Client: The target is an SRPBCC family protein from a Chloroflexota bacterium, possibly just one domain of it. The binder is an antibody Fv.

Target sequence: MTKTKFDHITVQNDIHIHASPKSALATLSSPREYPLFLPSQISDFFPSGDGFSCKLSLPLLTETFSLTRTASDNFPVQYTATDQSRLRTLSWELTPESEREIHVRLVITIKKPRGILKTILEPLVLPVHLTQMARDTLWGLKQLLEN

Starting heavy and light chains: VH: QVQLTESGPGLVAPSQSLSITCTVSGFPLKDYIVHWVRQPPGKGLEWLVVIVTSDKNNYNSALKSRLSISKDNSKSQVFLKMNSLQTDDTAMYYCARMSNHDYWGQGTTLTVSS VL: DIELTQSPATLSVTPGDSVSLSCRASQSIKPLLHWYQQKSHESPRLLIKYRSRLESGIPSRFSGSGSGTDFTLSINSVETEDFGMYFCQQSYYDYLTFGGGTKLEIK

Predicted structure:
Amino acid sequence: MTKTKFDHITVQNDIHIHASPKSALATLSSPREYPLFLPSQISDFFPSGDGFSCKLSLPLLTETFSLTRTASDNFPVQYTATDQSRLRTLSWELTPESEREIHVRLVITIKKPRGILKTILEPLVLPVHLTQMARDTLWGLKQLLEN
Amino acid sequence: QVQLTESGPGLVAPSQSLSITCTVSGFPLKDYIVHWVRQPPGKGLEWLVVIVTSDKNNYNSALKSRLSISKDNSKSQVFLKMNSLQTDDTAMYYCARMSNHDYWGQGTTLTVSS
Amino acid sequence: DIELTQSPATLSVTPGDSVSLSCRASQSIKPLLHWYQQKSHESPRLLIKYRSRLESGIPSRFSGSGSGTDFTLSINSVETEDFGMYFCQQSYYDYLTFGGGTKLEIK
Repeated sequence: MTKTKFDHITVQNDIHIHASPKSALATLSSPREYPLFLPSQISDFFPSGDGFSCKLSLPLLTETFSLTRTASDNFPVQYTATDQSRLRTLSWELTPESEREIHVRLVITIKKPRGILKTILEPLVLPVHLTQMARDTLWGLKQLLEN
Repeated sequence: QVQLTESGPGLVAPSQSLSITCTVSGFPLKDYIVHWVRQPPGKGLEWLVVIVTSDKNNYNSALKSRLSISKDNSKSQVFLKMNSLQTDDTAMYYCARMSNHDYWGQGTTLTVSS
Repeated sequence: DIELTQSPATLSVTPGDSVSLSCRASQSIKPLLHWYQQKSHESPRLLIKYRSRLESGIPSRFSGSGSGTDFTLSINSVETEDFGMYFCQQSYYDYLTFGGGTKLEIK
């Protein structure tokens, strides 16, 4: 699900996972766990401090981005950009259902494009690919946490 | 096709500085992370440095005081400088993209000898 | 800094043998451990990424396993083209580390 607010595009998706809130928090708070579940659209992982850098490869949006974690101990777990990339935030929200059942939502914000051509073309193409990327990321997390 | 090509001085006297260039083609340098790795003759691989952006890089801690890295995205070039060379800096020097898929240059040999 | 210790340093085998190469990390690196092959006078080539993911184009006789600190590269039925050096490499930290290497040579 993609939503625009002023100068940003917001992408949301969610999934149900058979895992504990504690294991999800530990995984999502650790940048070094991300290559274990990130999808192929996000490559070239390199950890840095409390964050990481990657390459994002989508139609009309190919860039290197760098993120750092801003929340420390609890959900929501949030990463924010440390560079000039269009990808600005990556946030995780969790609703516990039981000790071993959780509902996880991924929220990603991306700056709107610069340039007339991209401004016209991106609304036709990018939302489908952003939604698919978010879905693939959540599926990767589910596979990691349920093992 | 993705290519990385190292070029450097070949032979350098001790105490001098090394400057080597990695020229890349087949990908936009600004979107990719580049590493330098060296290999002394008959020995293993030693990671030297990574450049993520012009302001974001990290160095091998043992060599950090002698290394610097930069790049020019418009020329598709990455620059490695190493100061205060000694004979044990003699090695093959590679630039590489290393992560999901690896691409390595053929390497350039540096010999440090008086 | 983390150390990667490879053993044995040299492994002499006959084509057709199955072998295992060991890489031990001084601290846990999760499965963020990769394996490279280097033949004489060539650049290194990635074989296995993230402990067990076979790189595209690499024969299925290569496999990786392990966890945390102890990792293994296995070659089922060594072929003549497999002789050379093998390095493990970690990407868990914001610096990379290579192991010292294992030489696979013909007996």

What is the site like?

Consultant: It spans a helical stretch from R32 to L36, a loop and strand from S43 to G49, and strand residues K55 and T62 to T64. Numbering is sequential along each chain shown. Every structure and binding outcome here is computed, not measured. The starting design has no reliably modelled pose.

Client: Where does the heavy D31L variant land relative to the start?

Consultant: Above it in predicted binding, so it becomes the baseline. A pose emerges in which L31, in heavy CDR1, grazes target D44, K55 and T62 to T64. With such faint contact, the benefit may come partly from removing a negative charge near the target's acidic D44 and E63.

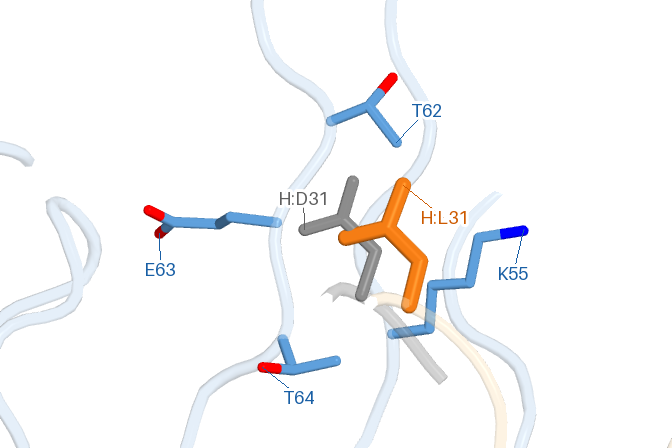
Heavy D31L beside target K55, T62, E63 and T64, with the old side chain gray, the new one orange and target residues blue. The close-ups each come from a single predicted structure, whose polar contacts are dashed; the discussion ignores those that don't recur across predictions.

Client: Is binding diminished in the heavy V50A variant?

Consultant: Yes, it is predicted to be diminished, so V50 stays. Either residue at this CDR2 position rests against target F46. With alanine, heavy H35 and N58 also reach that ring, while light D94 loses it. The smaller side chain probably fills the space around F46 less well.

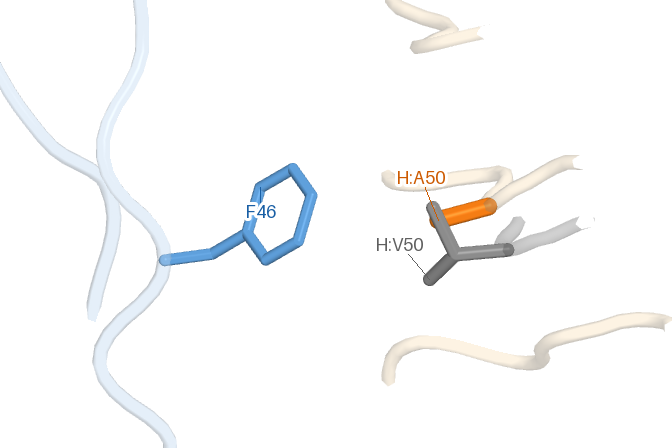
Heavy V50A with target F46.

Client: Does heavy L31P represent an improvement?

Consultant: No, a predicted regression. Leucine's glancing contacts around target E63 give way to a model with no dependable pose. Proline has a shorter reach and constrains the backbone, either of which could unsettle the loop. Leucine remains.

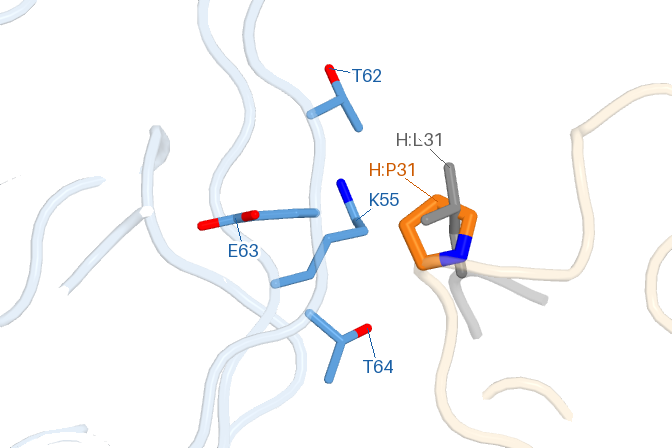
Heavy L31P near target K55, T62, E63 and T64.

Client: What's the verdict on heavy Y32W?

Consultant: Unfavourable, with weaker predicted binding. Y32 in heavy CDR1 lies against target K55 and hydrogen bonds to it, whereas the tryptophan variant has no trustworthy pose. Tryptophan is still aromatic, but it is bulkier and lacks the hydroxyl, so tyrosine's particular fit seems to matter.

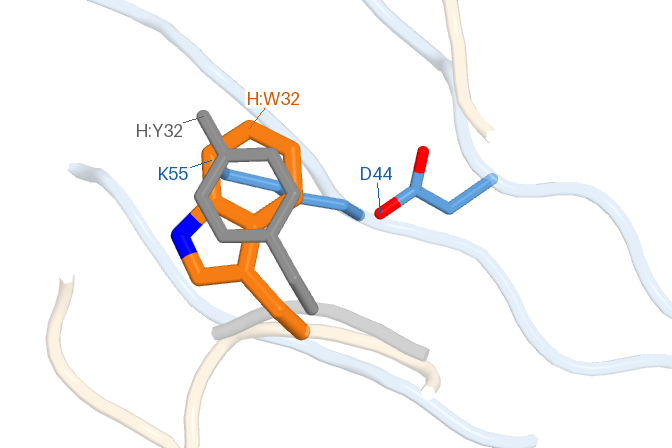
Heavy Y32W with target D44 and K55.

Client: Is binding lower or higher after light R53F?

Consultant: Lower, by prediction. R53 in light CDR2 brushes target P35 and L36, while phenylalanine makes no lasting contact. Elsewhere, heavy H35 picks up target F46 and light D94 loses it. Those helix residues are nonpolar, but arginine's long, flexible chain may reach them more easily than a rigid ring.

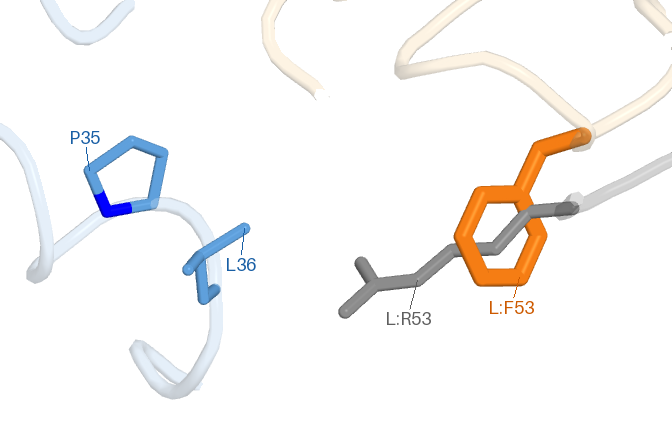
Light R53F near target P35 and L36.

Client: If we make light Y50D/S91I, do we lose affinity?

Consultant: Yes, predicted affinity falls sharply, and the pose becomes uncertain. In the baseline, Y50 in CDR2 leans on target P35, and S91 in CDR3 just reaches target P47. Losing an aromatic ring against proline could be costly, as could crowding by isoleucine. The two effects cannot be separated, and neither substitution is kept.

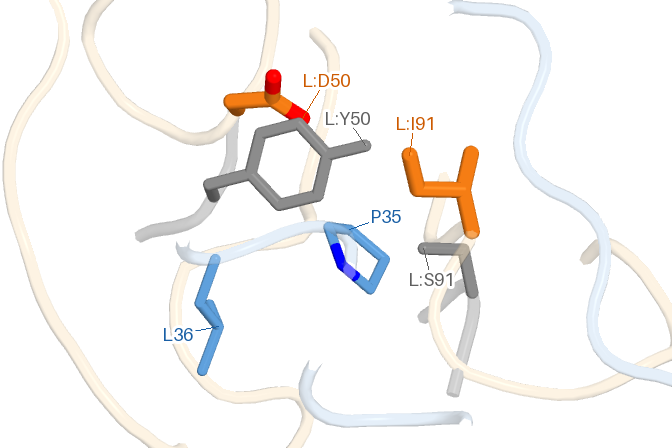
Light Y50D/S91I with target P35 and L36.

Client: Where does heavy Y32K/I33V land relative to the baseline?

Consultant: Far below it in the predictions, with no convincing pose. These CDR1 neighbours normally engage target K55 through Y32 and target D44 through I33. Lysine would put a positive charge beside K55, and valine shortens the side chain facing D44. Either or both may be responsible.

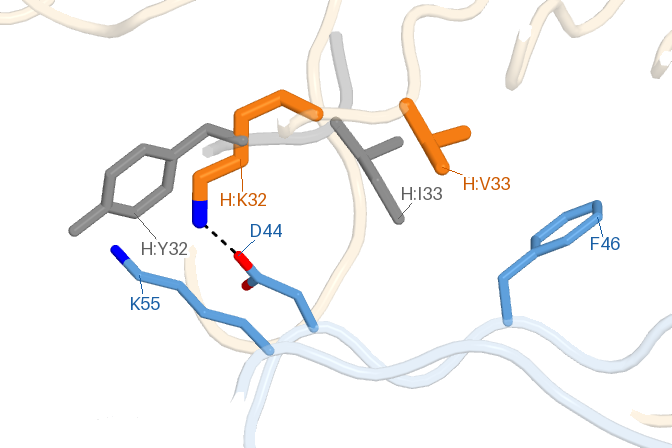
Heavy Y32K/I33V with target D44, F46 and K55.

Client: Is binding diminished in the light Y92V variant?

Consultant: Yes, the prediction is weaker. Y92 in light CDR3 sits against target R32, and with valine the complex has no well-defined pose. A broad aromatic face suits arginine's long chain and flat charged group, which a short branched residue probably cannot cover.

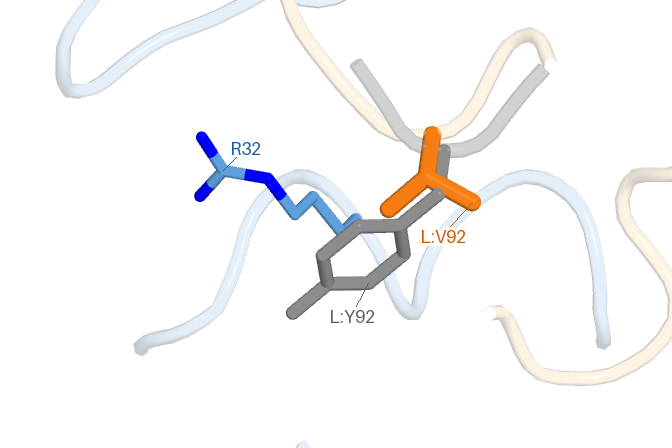
Light Y92V with target R32.

Client: Does heavy N58F/light K30S represent an improvement?

Consultant: Yes, a predicted improvement, and both substitutions join the baseline. N58 in heavy CDR2 has no steady contact, whereas F58 packs against target F46. In light CDR1, S30 gives up the salt bridge between K30 and target E33. Light R53 gains a hydrogen bond to the backbone of target P35, while light L32 loses contact with target L36.

The new aromatic contact is an appealing explanation, but neither substitution is tested alone. The pair does show that the design can improve without that salt bridge.

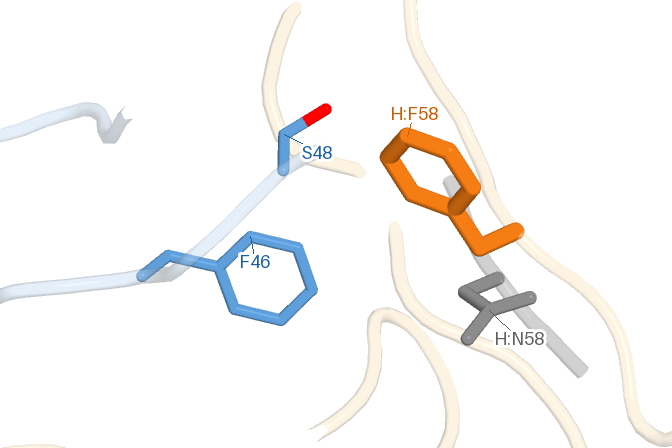
Heavy N58F with target F46 and S48.

Client: What's the verdict on heavy S99D?

Consultant: Neutral. Predicted binding is about unchanged, and S99 stays. Both residues at this CDR3 position lie against target D44, but aspartate brings a like charge close to it. One might expect a penalty, and the contacts do not explain why none is evident.

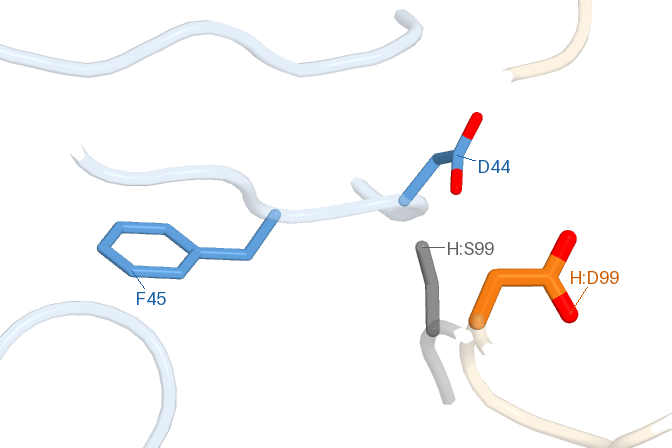
Heavy S99D with target D44 and F45.

Client: Is binding lower or higher after light D94V?

Consultant: Much lower, according to the prediction. D94 in light CDR3 touches target F46, and the valine variant has no reliable pose. A hydrophobic residue might seem the natural partner for that ring, but this position may need a polar end or tolerate branching near the backbone poorly.

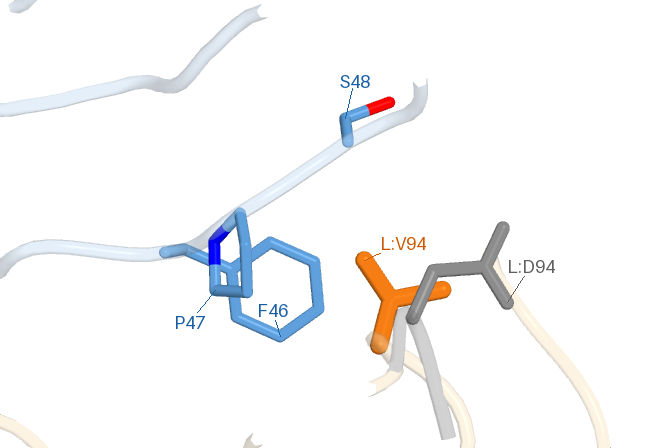
Light D94V, laid onto the earlier design's pose, with target F46, P47 and S48.

Client: If we make heavy Y32W/K56Y, do we lose affinity?

Consultant: Yes, predicted affinity drops steeply. This time W32 is placed against target D44 and K55, but without tyrosine's hydrogen bond. In CDR2, K56 skims target S48, S53 and S66, while Y56 finds no stable partner. Y32W alone fares worse on an earlier baseline, so it probably contributes, though the share due to K56Y is unknown.

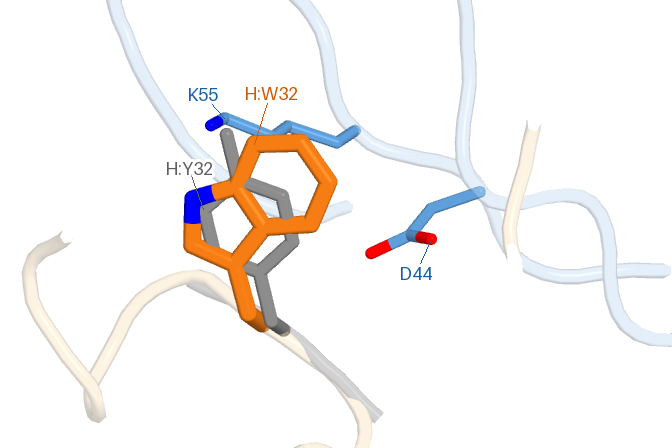
Heavy Y32W with target D44 and K55.

Client: Where does heavy V52P land relative to the baseline?

Consultant: On par in predicted binding, so V52 is retained. Proline gives up valine's contact with target F46, while its CDR2 neighbour, heavy T53, settles against target T64. The gain may offset the loss.

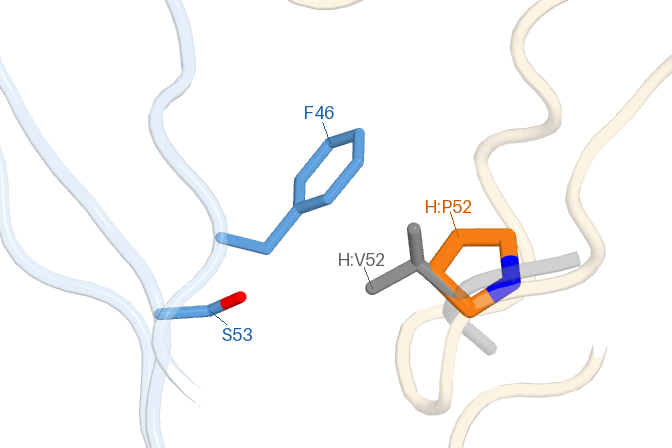
Heavy V52P with target F46 and S53.

Client: Is binding diminished in the heavy Y32Q variant?

Consultant: Yes, it is predicted to weaken. Glutamine only grazes target K55, without tyrosine's packing or hydrogen bond, and heavy I33 loses contact with target F46. Taken with the tryptophan and lysine variants, this suggests that the position needs both a ring of the right size and a well-placed hydroxyl.

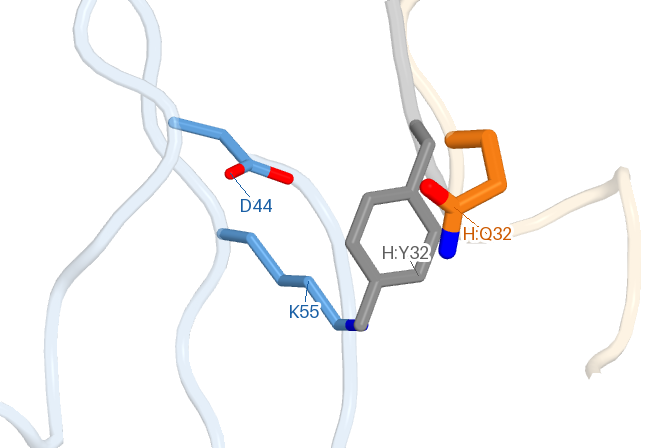
Heavy Y32Q with target D44 and K55.

Client: Does light D94E represent an improvement?

Consultant: Yes, a predicted improvement, and it enters the baseline. Glutamate keeps aspartate's contact with target F46, adds packing against target S48 and hydrogen bonds to the backbone of target G49. The charge is the same, so the extra methylene probably supplies useful reach. Valine could offer no such side-chain hydrogen bond, which fits its poor result.

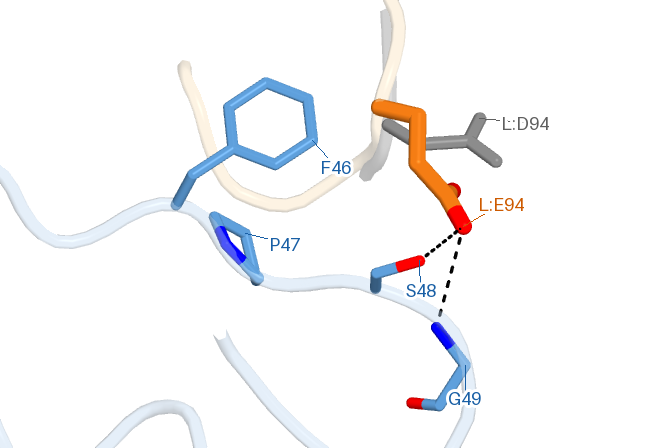
Light D94E with target F46, P47, S48 and G49.

Client: What's the verdict on light L96Y?

Consultant: Favourable: predicted binding improves, and the substitution is carried forward. L96 in light CDR3 has no consistent target contact, whereas tyrosine reaches target F46. Heavy T53 also gains a hydrogen bond to target T64. The larger ring plausibly helps enclose F46 and seat the whole Fv.

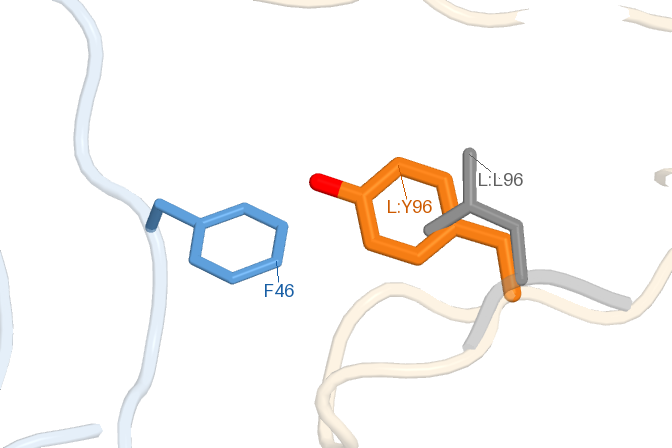
Light L96Y with target F46.

Client: Which design is best overall?

Consultant: That one, combining heavy D31L/N58F with light K30S/D94E/L96Y. Its predicted binding is far better than the start's, and its interface is modelled with confidence.

Final heavy and light chains: VH: QVQLTESGPGLVAPSQSLSITCTVSGFPLKLYIVHWVRQPPGKGLEWLVVIVTSDKNFYNSALKSRLSISKDNSKSQVFLKMNSLQTDDTAMYYCARMSNHDYWGQGTTLTVSS VL: DIELTQSPATLSVTPGDSVSLSCRASQSISPLLHWYQQKSHESPRLLIKYRSRLESGIPSRFSGSGSGTDFTLSINSVETEDFGMYFCQQSYYEYYTFGGGTKLEIK

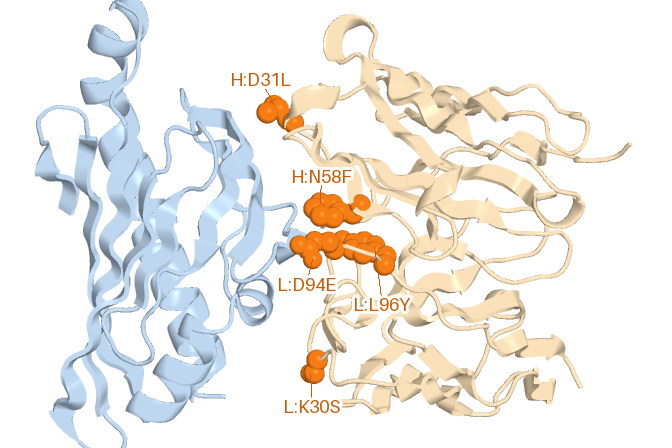
The whole final complex, with the target pale blue, the binder pale orange and side chains that differ from the start as orange spheres.

Client: So what does this target want from a binder?

Consultant: The predictions favour surrounding target F46 from both chains, with aliphatic heavy I33, V50 and V52, aromatic heavy F58 and light Y96, and light E94, whose length also lets it bond to the target's G49 backbone.

On the strands, they favour tyrosine at heavy 32 against target K55 and leucine at heavy 31 beside target E63. Small polar residues add hydrogen bonds, from heavy T53 to target T64 and from heavy S99 and N100 to target D44. At the helix, they favour light Y92 against target R32, light Y50 against target P35 and L36, and light R53 bonding to the backbone of those two residues.

They argue against replacing these tyrosines, shrinking heavy V50, or placing aspartate or proline at heavy 31, phenylalanine at light 53 or valine at light 94. Heavy 52 and 99 tolerate the substitutions tried, and the salt bridge to target E33 appears dispensable.